The target is the ferritin-like metal-binding protein YciE from Halomonas.

Target sequence: MHTIPTTGTPRLLPEELLGLARDHERDELERYRGLAFRFLAFSSATSRLMATLGIECETRLSGLARAARRLGLEAPHIEADTRLTARAVSPPGLIDSLMMARDALSQAMADAAVSRQFYVRLGEFGAASSLGHEFEAIARQKRAELAILSEHCLDRGTASGERRRA

Starting minibinder sequence: MTKKQREAKAFREDVLFRFKRALVFISGAFEELARMIKENRASGAPGAKARLKLALKARKNLREIKPDTHADHKGNMKEVRKAEREA

Predicted starting complex, target first:
Amino acid sequence: MHTIPTTGTPRLLPEELLGLARDHERDELERYRGLAFRFLAFSSATSRLMATLGIECETRLSGLARAARRLGLEAPHIEADTRLTARAVSPPGLIDSLMMARDALSQAMADAAVSRQFYVRLGEFGAASSLGHEFEAIARQKRAELAILSEHCLDRGTASGERRRA
Amino acid sequence: MTKKQREAKAFREDVLFRFKRALVFISGAFEELARMIKENRASGAPGAKARLKLALKARKNLREIKPDTHADHKGNMKEVRKAEREA
């Protein structure tokens, strides 16, 4: 195993940081679009929330593209077409039970928490530049989105404490 | 109404507007539902009728999403942005 130098971080270039953020947000966008589809029959309210969180990913992708342009970086492949493709929809299909809904929401909350931590890390790597502040702002957005997602799940009675009706 | 309450209202309005636009622009959702309906209507497999009923319900719900007021979507978006400022 190699010893990492004291400064440790390979000199992560701004384009490398922006590329990591772009790829991550694309993955997040596809996840939320898939969830919006999967909840269409089970809960329109949850479907709308998932779509909203996906649209926030689109907004962040546009912001990252603008940041790349401000830094004089290549723009042609930074902003992808943000329209949802059918191939991005999750293969498990439509949610048809409370158990499926709970599992999907639990996974979504776990993934949102990972996404927040991802941007905390990017903020640390970009601390000496304006990208650090950009990523810190995104991390705060992700924390807020996780809180809203968690509150929504509790309000809809998807917690394990859902009282039985049998 | 407090500043928090106004921002939450604007966020909800923005959410609804963007959600409806996203669903209108998700052409693959109708195509995927059509495929699911066709496959399960033709299938004799166990559970095909239940999956067909579910897909038809999803299509109905997607069709019934009408443009509501722009206001509900912005309320939800402002609530997210407000929460990020306070975090």

All structures and outcomes described here are computed predictions rather than laboratory measurements.

## Round 1

A55F+V80N is predicted to be neutral, so the starting design stays. On binder helix 2, F55 sits more fully against target L94, while N80 gives up target I148. The pose shifts and binder M36 and A58 leave L94, suggesting that gains and losses cancel.

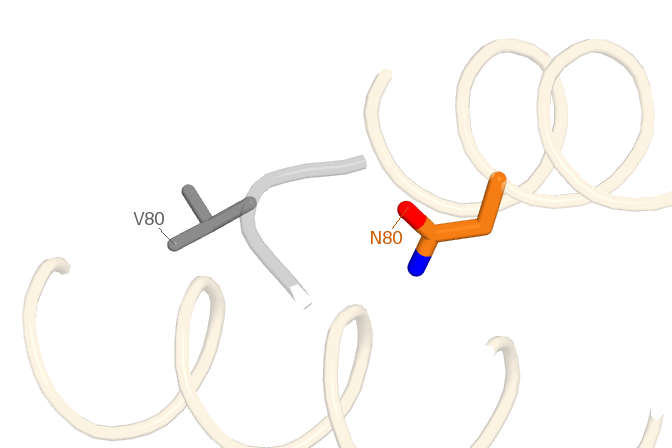
V80N, with the old binder overlaid on the new pose, the old side chain gray and the new one orange; target residues, blue in close-ups, are too distant to appear here. These views use one predicted model apiece and draw its polar contacts as dashes; a bond that most other predictions lack is treated as absent in the text.

## Round 2

F17L+E32L+I65F is strongly favored by the calculation and is carried forward. Binder L32 keeps target F37 and adds P91, and F65, unlike the isoleucine, rests against target L40, S47, R48 and A51. Position 17 makes no lasting contact either way. In the shifted pose, binder R21 hydrogen-bonds to target T59 and S62. Broader nonpolar contact plausibly helps, though no edit is isolated.

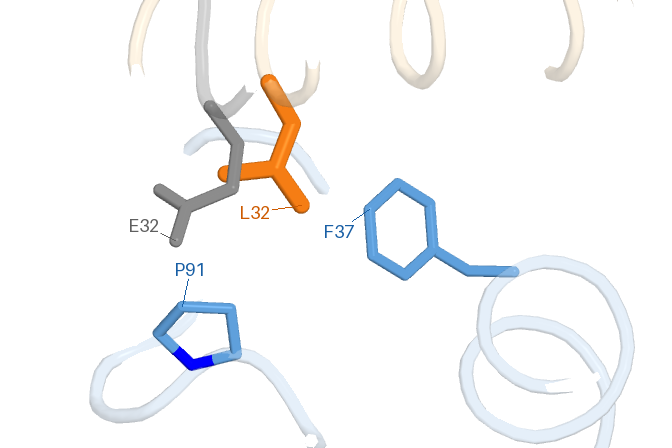
E32L beside target F37 and P91.

## Round 3

R21G+L54F is predicted to be beneficial and gives the best design so far. Glycine surrenders the arginine's hydrogen bonds, but binder V24 and F25 now meet target R33. Binder F54 keeps target A41 and D96 while losing L94. Removing a long side chain may let binder helix 1 settle closer.

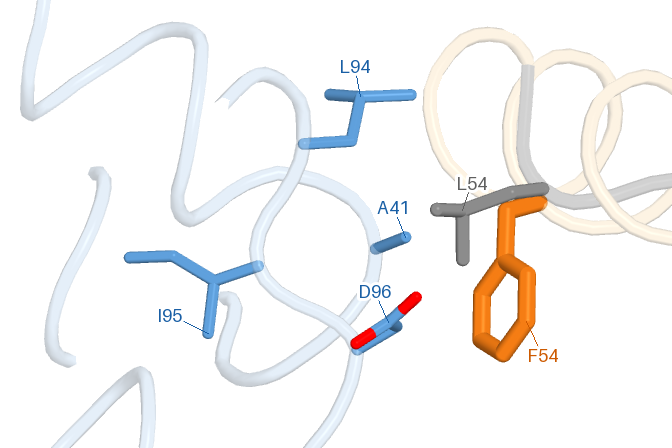
L54F with target A41, L94, I95 and D96.

## Round 4

G21I+L32E+N76L is strongly disfavored and is dropped. Binder I21 reaches target I55, and L76 reaches target T52 and I148. However, E32 loses target loop residues L84 and A86, and the pose moves, separating binder V24 from target R33. Bulk at 21 or charge beside the target F37 ring could be responsible.

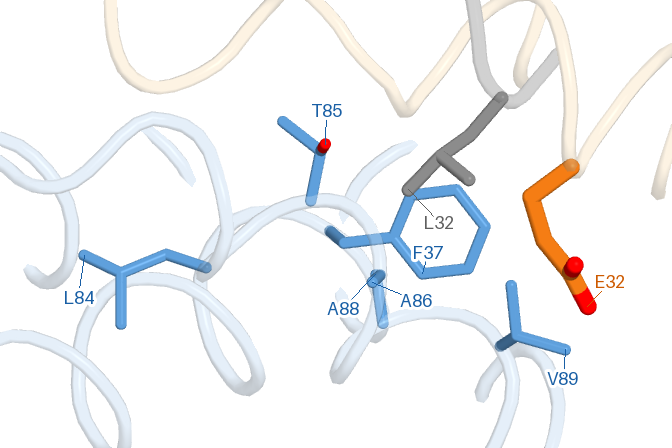
L32E near target F37, L84, T85 and A86.

## Round 5

F54Q+K66E is favored by the calculation, and both edits are kept. Binder Q54 leaves target A41 but stays against D96, an acidic loop residue that may suit an amide better than a ring. Position 66 has no persistent contact before or after, although nearby binder D68 gains a salt bridge to target R48.

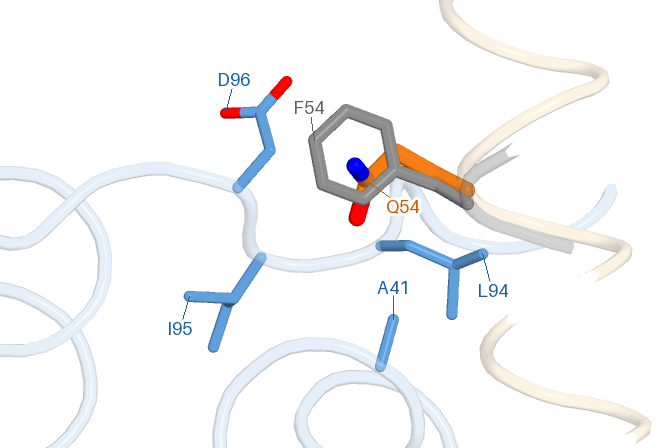
F54Q with target A41, L94, I95 and D96.

## Round 6

L33M+M36I+F65Y is predicted to be strongly deleterious and is discarded. Binder M33 and I36 retain target F37, but I36 trades target L94 for P91. Binder Y65 hydrogen-bonds to target S47 and the R48 backbone, while the salt bridge from binder D68 disappears. With contacts gained as well as lost, the size of the setback is unexplained.

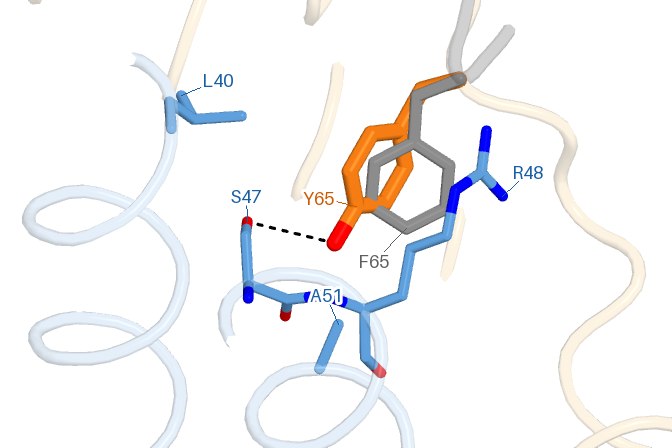
F65Y among target L40, S47, R48 and A51.

## Round 7

R18L+V24D+L32S is heavily disfavored and is not kept. Binder L18 cannot keep the arginine's salt bridge to target E56, and the short S32 loses target T85 and A86. Binder D24 pairs with target R33 but lies near the like-charged E58. The pose shifts, and any of these changes could contribute.

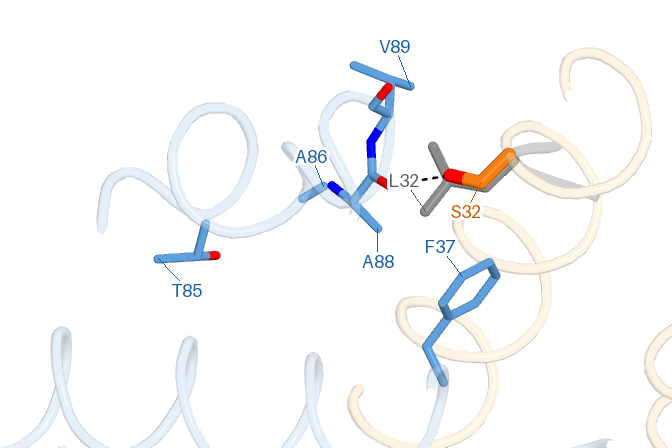
L32S near target F37, T85 and A86.

## Round 8

V24E+L32Y makes little predicted difference, leaving the best design so far unchanged. Binder E24 bridges to target R33 while approaching E58, so attraction and repulsion may offset. Y32 holds target F37 and exchanges T85 and A86 for P91, suggesting room for a ring.

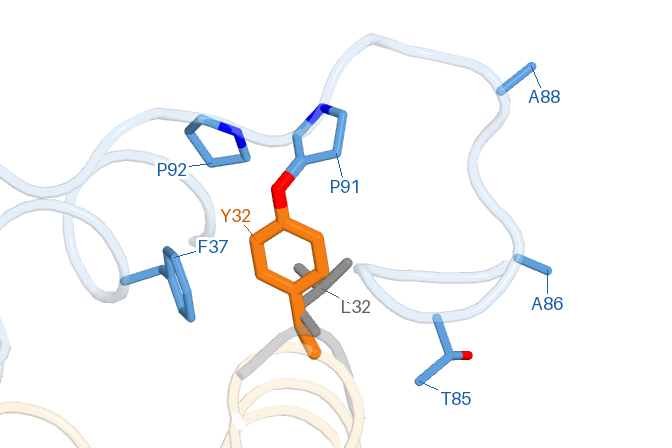
L32Y with target F37, T85, A86 and P91.

## Round 9

L17F+L33Q+L62Q is strongly disfavored and is set aside. Beforehand, binder L17, L33 and L62 touch target T59, F37 and L40, respectively. The edited binder cannot be placed reliably, so its contacts are unknown. Polar glutamines may disrupt the nonpolar interface or the binder's own fold.

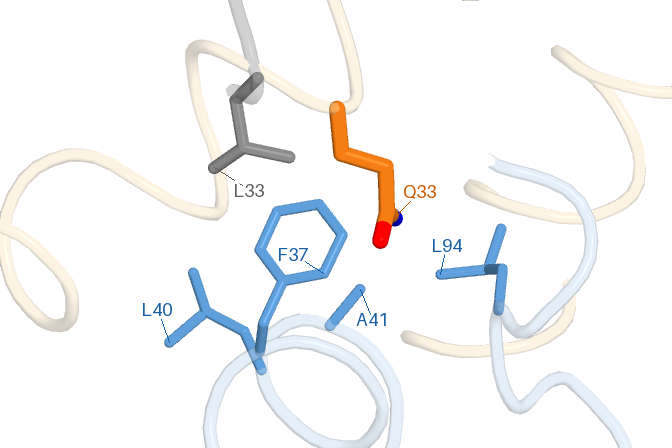
L33Q with target F37, L40, A41 and L94.

## Round 10

G28A+D68I is predicted to be neutral and is not adopted. Binder A28, like the glycine, only grazes the target loop around T85. I68 loses the salt bridge to target R48, while binder L32 gains target P91 and binder N61 hydrogen-bonds to target S44. The bridge appears dispensable, or at least replaceable.

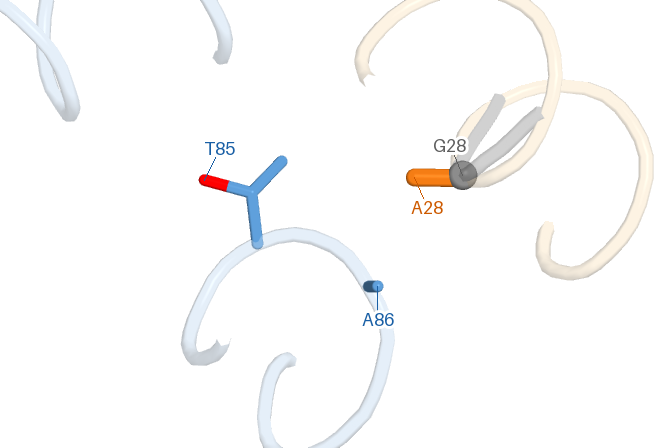
G28A beside target T85 and A86.

## Round 11

M36A+E39A is predicted to be deleterious and is dropped. Binder M36 spans target F37 and L94, whereas alanine reaches neither; position 39 has no stable contact in either form. The salt bridge to target R48 also goes. Lost nonpolar contact is a plausible cause, though the edits are not separated.

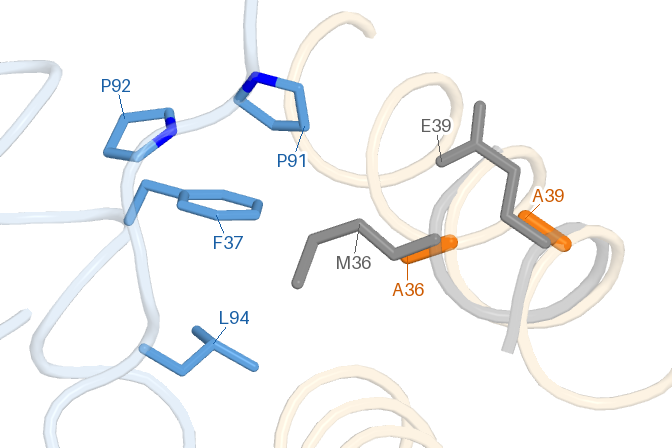
M36A+E39A with target F37, P91, P92 and L94.

## Round 12

R35K+M36Q+F65W leaves the prediction about level and is not carried forward. Binder K35 loses a glancing contact with target A86, and Q36 keeps target F37 but not L94. Binder W65 extends beyond target R48 to L40, S47 and A51, which may compensate.

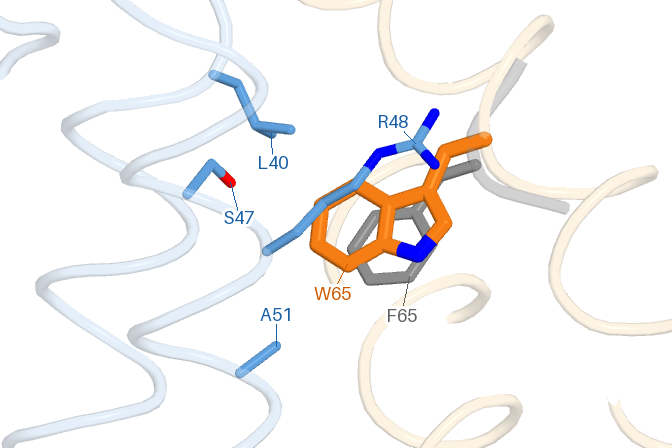
F65W among target L40, S47, R48 and A51.

## Round 13

R35L+Q54Y+N61F is sharply disfavored by the calculation and is discarded. Binder L35 makes no lasting contact, and Y54 remains against target D96. F61 lies on target L40 and A41 but cannot form the asparagine's hydrogen bond to the L40 backbone. Covering a backbone polar group without supplying a partner may be costly.

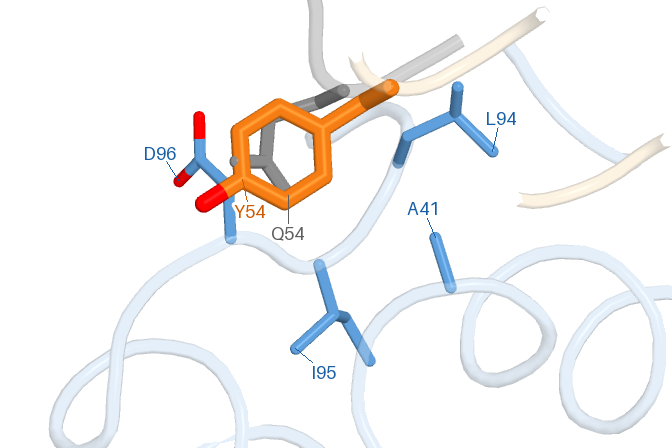
Q54Y with target A41, L94, I95 and D96.

## Round 14

G21Y+Q54R is predicted to be strongly deleterious, so the best design so far stands. Binder R54 gains a salt bridge to target D96, while binder D68 loses its own to target R48. Y21 places a ring against target I55 and E58, possibly obstructing the close approach that glycine allows.

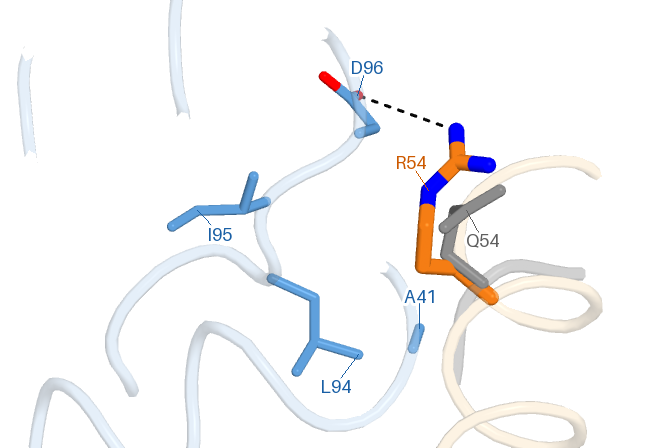
Q54R with target A41, L94, I95 and D96.

## Round 15

L32M+A55V is neutral in the calculation and is not retained. Binder M32 keeps target F37 and swaps T85 and A86 for P91. V55 fills out the contact with target L94, which, as in round 1, comes with no evident benefit.

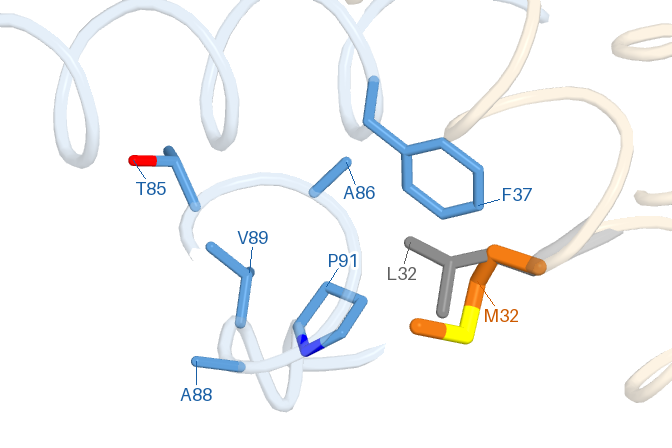
L32M with target F37, T85, A86 and P91.

## Round 16

G21Q+A58V is strongly disfavored and is dropped. Binder Q21 meets target I55 and E58, and V58 keeps the alanine's partners, target L40, A41 and L94. Yet binder F25 loses target F37, binder Q54 leaves target D96, and binder K57 loses its hydrogen bond to the target A41 backbone. Extra volume at either position may wedge the surfaces apart.

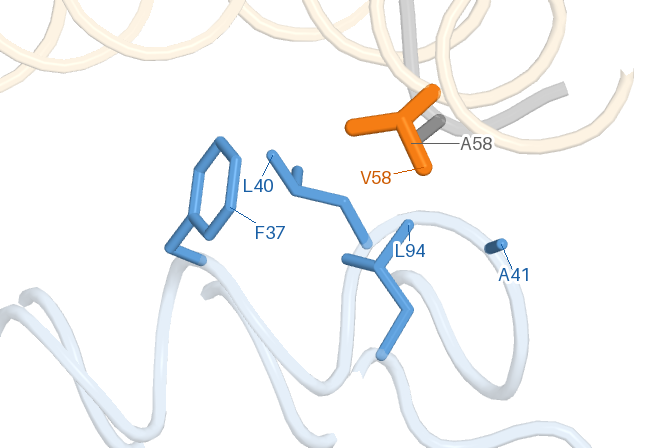
A58V among target F37, L40, A41 and L94.

## The final design and what the target wants

The overall best is the round 5 design, which carries F17L+R21G+E32L+L54Q+I65F+K66E. The calculation strongly favors it over the start, and its interface is predicted with confidence.

Final sequence: MTKKQREAKAFREDVLLRFKGALVFISGAFELLARMIKENRASGAPGAKARLKQALKARKNLREFEPDTHADHKGNMKEVRKAEREA

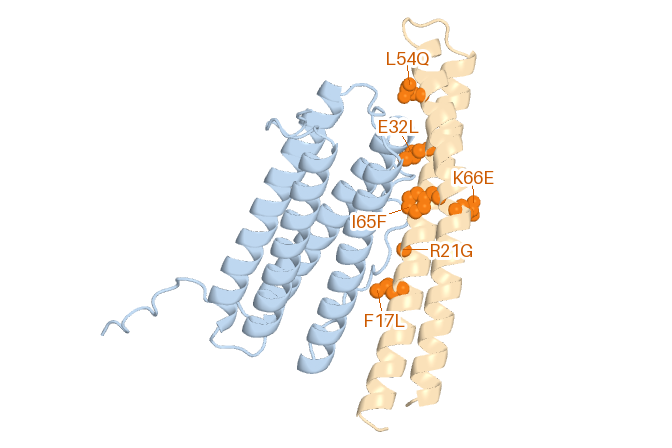
The final complex, with the target pale blue, the binder pale orange and side chains that differ from the start as orange spheres.

The predictions favor a largely nonpolar binder face over target F37, L40, A41 and L94. Binder F25, A29, L32, L33 and M36 surround F37, while A58 and L62 cover L40. Because edits always come in groups, preferences at single positions are inferences.

Binder position 32 appears to want a sizeable hydrophobic side chain: leucine, methionine and tyrosine are comparable, whereas glutamate and serine occur in much less favored designs. Position 36 seems to need reach, with methionine retained and glutamine tolerated alongside W65. Phenylalanine or tryptophan suits position 65 beside target R48, although tyrosine appears in a strongly disfavored combination. The predictions also favor keeping binder G21 and A58 small.

Around this patch, the favored design is polar: binder R18 pairs with target E56, binder K57 and N61 hydrogen-bond to the target backbone, and binder Q54 rests against target D96. The calculation argues against combinations that enlarge binder positions 21 or 58, make 33 and 62 polar, or replace R18 or N61 with nonpolar residues. Designs adding salt bridges to target R33 or D96 show no predicted gain.